# An antibody Fv against a Flavobacterium TonB C-terminal region

The target is the C-terminal part of a TonB protein from Flavobacterium, possibly a single domain of it. The site combines a stretch of β-strand, where charged and hydrophobic side chains mingle, with a neighbouring loop and helix.

Target sequence: MKNILFAVMLIFSFSLFAQNNNDVSYLKIKQNSCIKKKGNSLVFKEVLSDSRCPEGVNCIWAGEIKVVVAVYLDKNFIKEETLIISGKNSQENIAWITQYLPADKRNIESINVFPYPKEGVKIKSKKYFLQIAYIK

Starting Fv: VH: QVQLQQPGAELVKPGASVKLSCKASGYDFTDGLIHWVKQRPGHGLEWIGEIAPAVGITNYNEKIQKKATLTADKSSSTAFMQLSSLTSEDSAVYYCARDGSGSQLGVWGAGTTVTVSS VL: DILLTQSPAILSVSPGERVSFSCRASQSASYRVHWYQQRTNGSPRLLIKYADTLVSGIPSRFSGSGSGTDFTLSINSVESEDIANYYCQQSSSNRWTFGSGTKLEIK

The predicted pose of the binder on its target:
Amino acid sequence: MKNILFAVMLIFSFSLFAQNNNDVSYLKIKQNSCIKKKGNSLVFKEVLSDSRCPEGVNCIWAGEIKVVVAVYLDKNFIKEETLIISGKNSQENIAWITQYLPADKRNIESINVFPYPKEGVKIKSKKYFLQIAYIK
Amino acid sequence: QVQLQQPGAELVKPGASVKLSCKASGYDFTDGLIHWVKQRPGHGLEWIGEIAPAVGITNYNEKIQKKATLTADKSSSTAFMQLSSLTSEDSAVYYCARDGSGSQLGVWGAGTTVTVSS
Amino acid sequence: DILLTQSPAILSVSPGERVSFSCRASQSASYRVHWYQQRTNGSPRLLIKYADTLVSGIPSRFSGSGSGTDFTLSINSVESEDIANYYCQQSSSNRWTFGSGTKLEIK
């Protein structure tokens, strides 16, 4: 009886944790990715600046990364926007990017740019990618 | 050099319509949006709407009585705004402006002064 | 829509003084506020984009700051050529709005 209850509690806890992890999906947008023939395409154009606090460093502020994202519809350019990605303005960035995502990808958890900086490591411009975490 | 050319003035009678032009040069007309902005004498700037010239998709200011119809002709690199059912309240300078690399207006036309008089 | 309130309507300063223009948004515009100068009989000219980024070709005496609902344009040392109206504009929503404007006068 004790072992059955313990196993049920472990299974329940694992299921909740696994369900939460399995519910988060990722859309990775590399620089100058392919433009779809039909529908919206988001294109990561460039990084304008990266002032984010490197891992392993104590900074006065967390910093931010400024990126350019372009929108195409049926291979036609529509617009582009500068997104300033920091810990403080995620709701506004989410609202903007949601307009150009398919309906099943609009429940956005976060928008981030990788790789994140590390002390003493220079990130090559073309290594950056935009990652959108969403919940189906 | 990036330019937006607008005619200087239009004189129209109340109730008529006018079609204002905005001719783009010095860039790919389909790269960026064209916005239209109204300025009445002694007043500030009022956003009318935008058009994506590549596809003709428009977005209008819903808080203002819709008087404007935005179109674009890719072959002539020209954006148009038609103003209909004109009244004296529509006497203003109308600017076109380009949104090329974000949500701000970096290039402006000289504006067209529309005068509605009986 | 996001209403932008600029105050005061008129700023009157002496040459060489520092001046600040205020723009308050009715709800968060995050960092998506931009500043324009319009001289008498001229078209608007973009000065500051994204709250704090000076546009290429604009004199370094201009600066911007703020986020969320409160934004400031500053001129470190006012010159006679700075006599103009100044407008903020938000692009945080799909329905762009401009502030009511602040006129700068030189005593």

All structures and binding effects here come from computation, not from experiments at the bench. Numbering runs sequentially along each chain, without a standard antibody scheme.

At the start, the heavy chain touches target N76, I78 and E81. The light chain continues from E81 through I84 to loop residue N89 and helix residues E92 and N93, and also reaches K66 and Q99. Each candidate is made from, and compared with, the parent, the best design so far.

## 1. Light-chain R32K

Light-chain R32, in CDR-L1, forms a salt bridge with target E81. Per the model, R32K probably impairs recognition of the target severely, so the parent stays.

No reliable pose emerges. Lysine keeps the charge, which suggests that arginine's longer reach and flat, hydrogen-bonding guanidinium also matter.

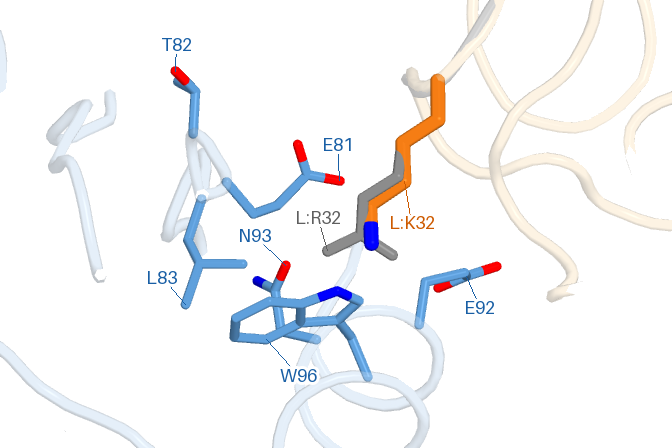
Light-chain R32K, laid onto the parent's pose near target E81, with the old side chain gray, the new one orange and target residues blue. Dashes in these pictures mark polar contacts in a single prediction; some don't hold up in repeat predictions, and the text doesn't count them.

## 2. Light-chain Y31G + T53E

Light-chain Y31 packs against target I84 and N89 and hydrogen-bonds to N93 and the I84 backbone. T53, in CDR-L2, hydrogen-bonds to target K66. Variant Y31G + T53E behaves in the prediction as a badly compromised binder and is dropped.

The model cannot place it with confidence. Glutamate could in principle pair with K66, while glycine removes a well-connected ring. The lost ring is the likelier culprit, but this pair cannot separate the effects.

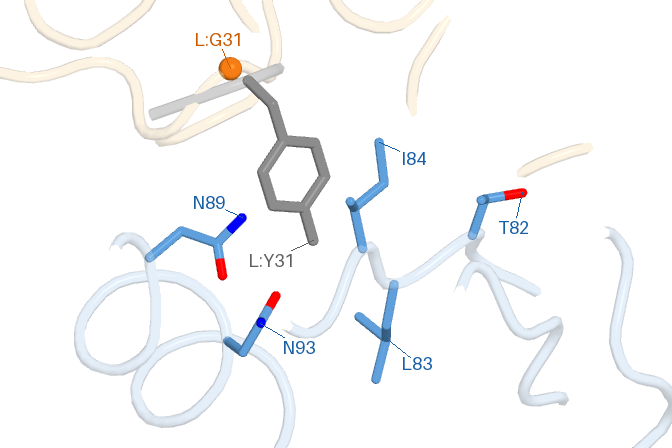
Light-chain Y31G, laid onto the parent's pose beside target I84, N89 and N93.

## 3. Light-chain S92Y

Light-chain S92, in CDR-L3, has no consistent contact with the target. The short version for S92Y: likely much worse binding, so serine stays.

There is no dependable pose to inspect. A large aromatic ring may crowd the target helix or disturb the antibody's own loops.

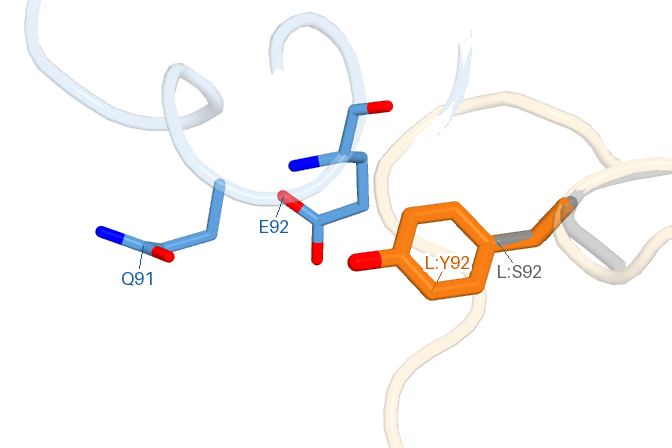
Light-chain S92Y, laid onto the parent's pose near target Q91 and E92.

## 4. Light-chain S92I

The same serine, still without a steady partner, now becomes a branched hydrophobic residue. According to the structural model, S92I greatly decreases binding to the target, and the parent is kept.

Again the docking is uncertain. Taken with tyrosine, this suggests that the position, close to the acidic target E92, is a poor home for hydrophobic bulk.

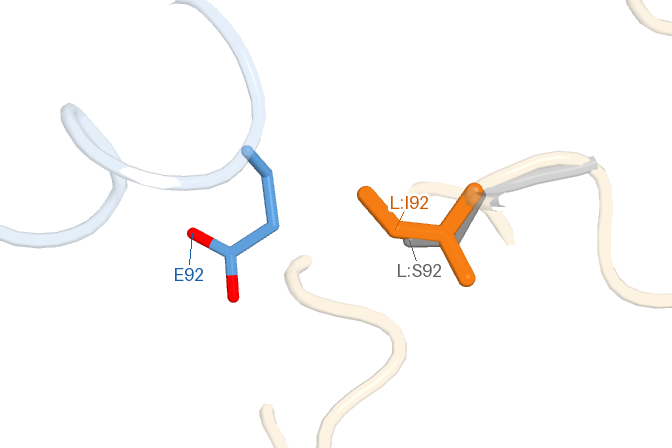
Light-chain S92I, laid onto the parent's pose near target E92.

## 5. Heavy-chain D31W

Heavy-chain D31, in CDR-H1, only grazes target F77. Engineered into the parent, D31W is predicted to tighten binding, and this candidate becomes the new parent.

The tryptophan packs against target Y72 and F77. Heavy-chain G32 and G102 gain backbone-to-backbone hydrogen bonds with target F77 and E80 respectively, and heavy-chain L33 settles against I78. Heavy-chain V55 loses I78, and light-chain T53 loses K66. The benefit could come from aromatic packing, from removing a charge beside a hydrophobic patch, or from better seating along the strand.

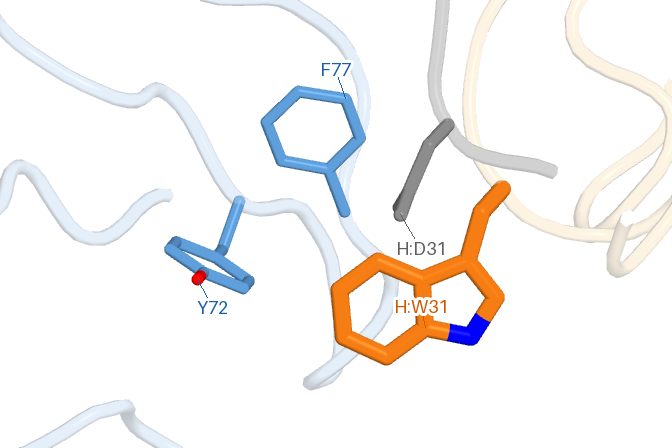
Heavy-chain D31W beside target Y72 and F77.

## 6. Heavy-chain G32V

Heavy-chain G32 makes that backbone hydrogen bond with target F77. Here's what G32V does to this binder: it sharply lowers predicted affinity, so glycine stays.

No convincing complex results. Where backbones approach this closely, a branched side chain probably lacks room, or disfavors a loop shape that glycine allows.

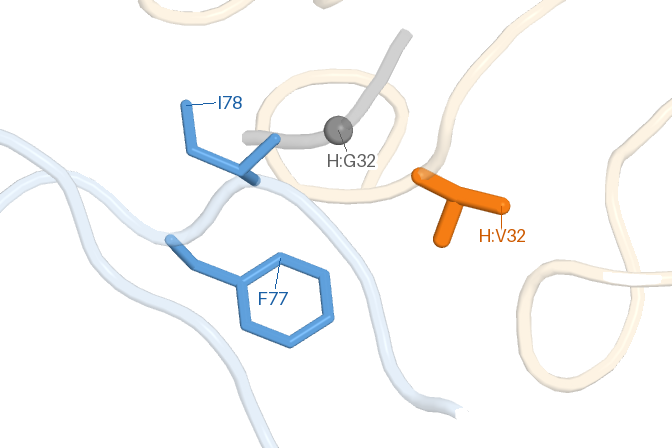
Heavy-chain G32V beside target F77 and I78.

## 7. Light-chain S30N + Y31H

Light-chain S30 rests against target E92. Y31 now packs on target L83, I84 and N89, and hydrogen-bonds to N93 and the backbones of T82 and I84. Per the model, S30N + Y31H probably weakens recognition of the target a great deal, and neither mutation is kept.

The pose is unresolved. Histidine may be too short to reach tyrosine's partners, though the larger asparagine could also be responsible.

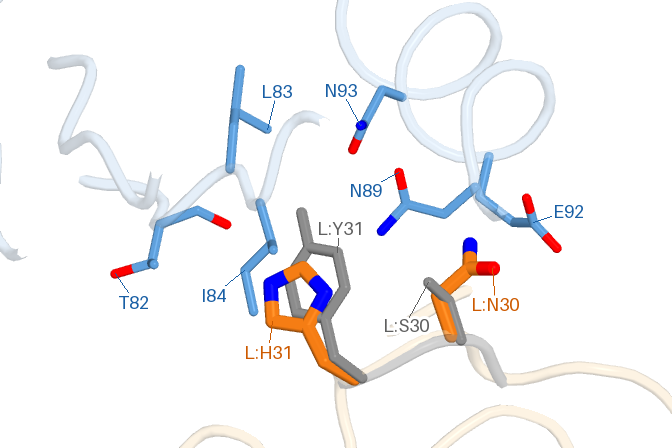
Light-chain S30N + Y31H, laid onto the parent's pose near target I84, N89, E92 and N93.

## 8. Light-chain R32L

In this parent, light-chain R32 pairs with target E81, hydrogen-bonds to N93 and packs against W96. Variant R32L behaves as a far poorer binder in the model and is set aside.

It finds no well-defined pose. Leucine might suit the tryptophan, but it offers neither charge nor hydrogen bonds, presumably leaving E81 short of a partner.

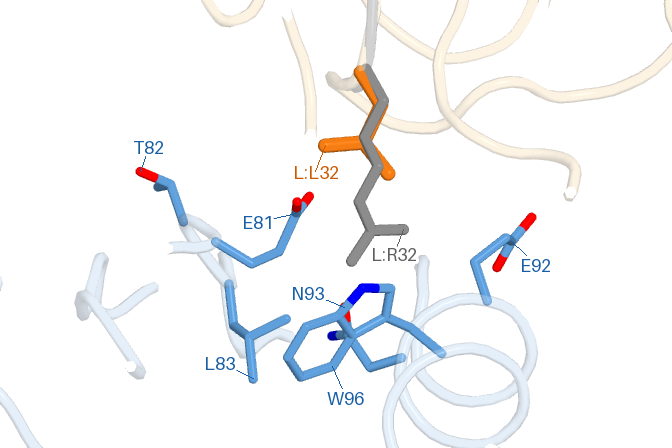
Light-chain R32L, laid onto the parent's pose near target E81, N93 and W96.

## 9. Light-chain S30G

Light-chain S30 packs against target E92 in the helix. The short version for S30G: likely better binding. It joins heavy-chain D31W in the new parent.

Glycine only brushes E92, while heavy-chain W31 loses target Y72 and heavy-chain G32 loses its bond to F77. These changes do not explain the gain. Perhaps a smaller, more flexible residue lets CDR-L1 fit the helix more comfortably.

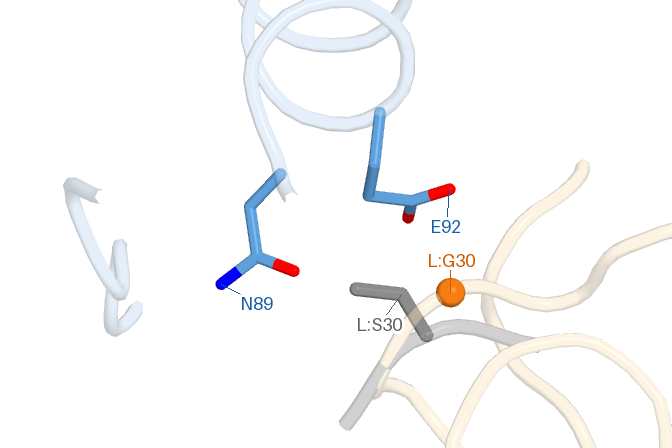
Light-chain S30G near target N89 and E92.

## 10. Light-chain Y31S + S92G

Light-chain Y31 packs against target L83, I84, N89 and E92, with hydrogen bonds to N93 and the I84 backbone. Light-chain S92 now hydrogen-bonds to target E92. According to the structural model, Y31S + S92G strongly decreases binding, and the parent stands.

S31 barely reaches I84 and E92, and G92 only skims E92. Light-chain R32 picks up a hydrogen bond to N93, apparently too little compensation. Both mutations remove contacts, so neither can be blamed alone.

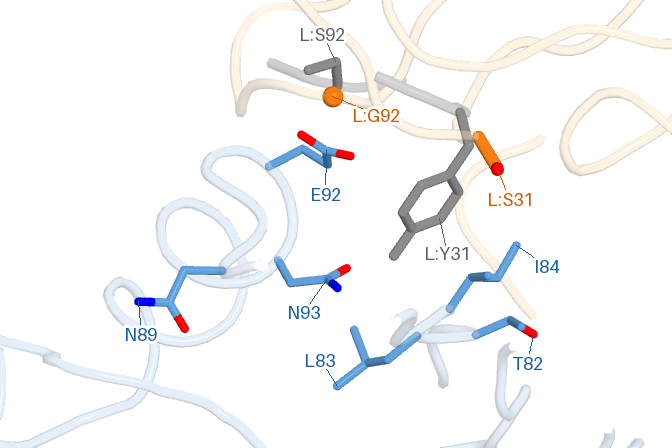
Light-chain Y31S + S92G near target I84, N89, E92 and N93.

## 11. Heavy-chain G32Y + light-chain Y50V

Heavy-chain G32 lightly touches target F77 and I78. Light-chain Y50, in CDR-L2, packs on target T82 and hydrogen-bonds to its backbone and to E81. Introduced into the parent, the two mutations are expected to loosen binding drastically, and both are discarded.

The model settles on no trustworthy pose. Either could be at fault: tyrosine adds bulk where valine was already poorly tolerated, and V50 cannot make the bonds of Y50's hydroxyl.

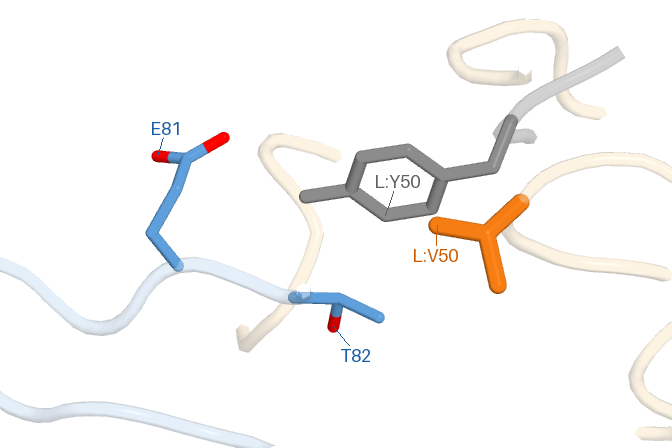
Light-chain Y50V beside target E81 and T82.

## 12. Heavy-chain W31R + light-chain R32Y

Heavy-chain W31 packs against target F77. Light-chain R32 now forms salt bridges with target E81 and E92 and packs against E81 and W96. Here's what this pair does to the binder: it lowers computed affinity steeply, leaving the parent in place.

Heavy-chain R31 still packs on F77. Light-chain Y32 lies against E92 and hydrogen-bonds to N93 and the I84 backbone, but the salt bridges are gone. Losing positive charge between the glutamates is the plausible cause, although it is not isolated here.

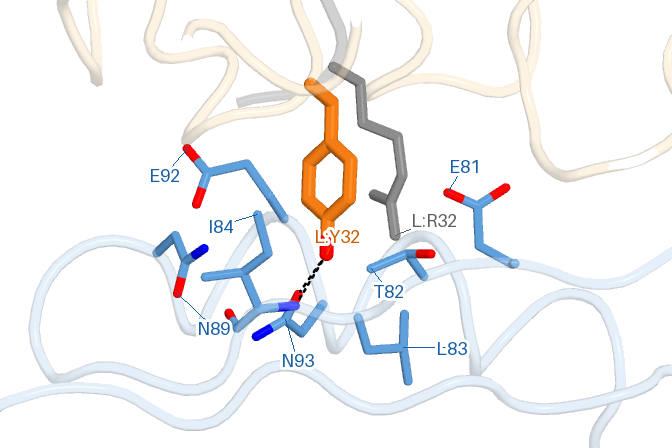
Light-chain R32Y among target E81, I84, E92 and N93.

## 13. Light-chain R32K

The lysine substitution returns in the current parent, where light-chain R32 bridges target E81 and E92 and leans on W96. Per the model, R32K probably impairs recognition of the target, and arginine is retained.

This time there is a pose to read. Lysine keeps the E81 salt bridge but loses E92 and W96. The guanidinium seems able to engage strand and helix together in a way that a compact amine cannot.

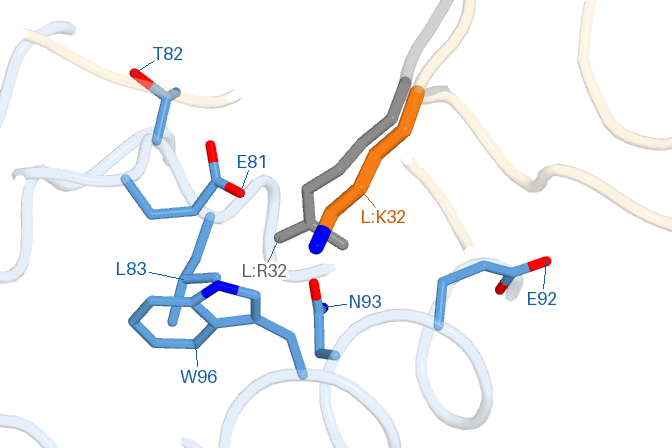
Light-chain R32K near target E81, E92 and W96.

## 14. Light-chain Y31F

Light-chain Y31 packs between strand, loop and helix, hydrogen-bonding to target N93 and the I84 backbone. Phenylalanine removes only its hydroxyl. Variant Y31F behaves as a weaker binder in the prediction and is not carried forward.

The ring packs on target T82, L83 and I84 but loses the hydrogen bonds and its contact with N89 and E92. Heavy-chain G32 regains its bond to F77, light-chain R32 bonds to the T82 backbone, and heavy-chain V55 loses N76. The hydroxyl therefore appears to matter, probably by holding the ring toward the loop and helix.

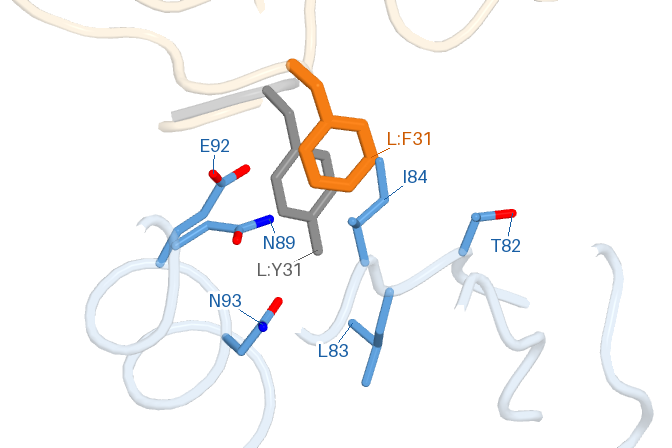
Light-chain Y31F near target T82, L83, I84 and N93.

## 15. Heavy-chain W31S + D99E

Heavy-chain W31 packs against target F77, while D99, in CDR-H3, has no stable target contact. The short version for W31S + D99E: likely much better binding. This candidate replaces the parent.

S31 only grazes F77, and E99 only grazes K79 and E80. Heavy-chain L33 gains packing on K79 and heavy-chain S101 a hydrogen bond to E80, while light-chain Y50 loses its bond to the T82 backbone. The gain may be indirect, through reseating of the heavy-chain loops, and neither mutation can take sole credit. Tryptophan's packing is evidently dispensable in this combination.

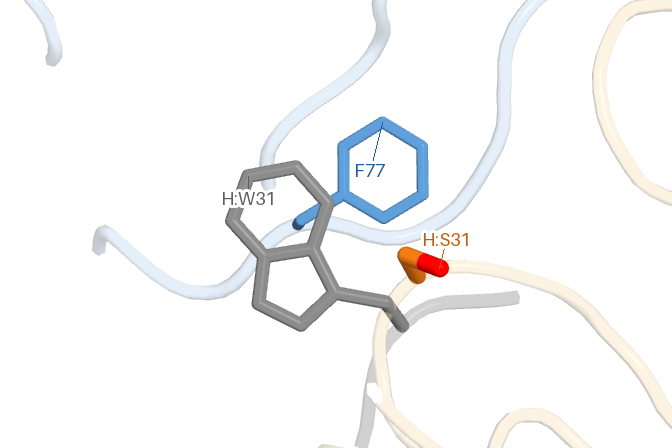
Heavy-chain W31S beside target F77.

## What the target wants

The best design overall carries heavy-chain D31S + D99E and light-chain S30G. It is predicted to bind far better than the starting Fv, with a confidently modelled interface.

Final Fv: VH: QVQLQQPGAELVKPGASVKLSCKASGYDFTSGLIHWVKQRPGHGLEWIGEIAPAVGITNYNEKIQKKATLTADKSSSTAFMQLSSLTSEDSAVYYCAREGSGSQLGVWGAGTTVTVSS VL: DILLTQSPAILSVSPGERVSFSCRASQSAGYRVHWYQQRTNGSPRLLIKYADTLVSGIPSRFSGSGSGTDFTLSINSVESEDIANYYCQQSSSNRWTFGSGTKLEIK

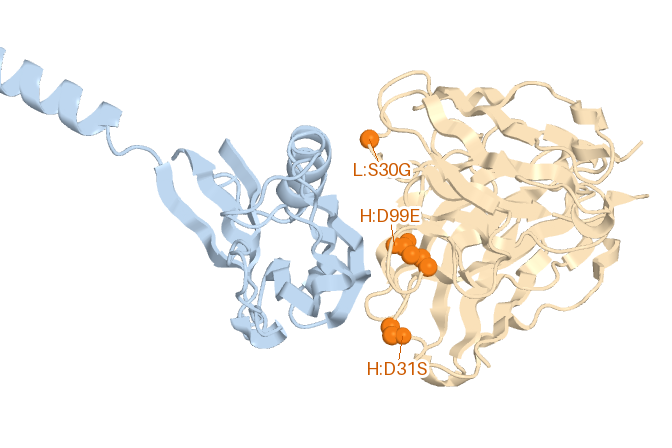
The final complex, with the target pale blue, the binder pale orange and side chains that differ from the start as orange spheres.

The predictions favor a light-chain core of Y31 and R32. Position 31 calls for a ring with a hydroxyl, to pack on target L83, I84, N89 and E92 and bond to N93 and the I84 backbone. Position 32 calls for arginine, spanning target E81 and E92 beside W96. Around them, light-chain Y50 bonds to E81, S92 to E92, and D52 and T53 hold K66, though Y50 and T53 were changed only in pairs and D52 never was.

On the heavy chain, the modelled interface uses hydrophobic L33 and V55 against target N76, I78 and K79, and small S101, G102 and S103 for hydrogen bonds to E80 and E81. The predictions also favor glycine at light-chain 30 and heavy-chain 32, and serine at heavy-chain 31 together with glutamate at 99. They argue against bulk at heavy-chain 32, large hydrophobic residues at light-chain 92, and even conservative replacements of light-chain Y31 or R32.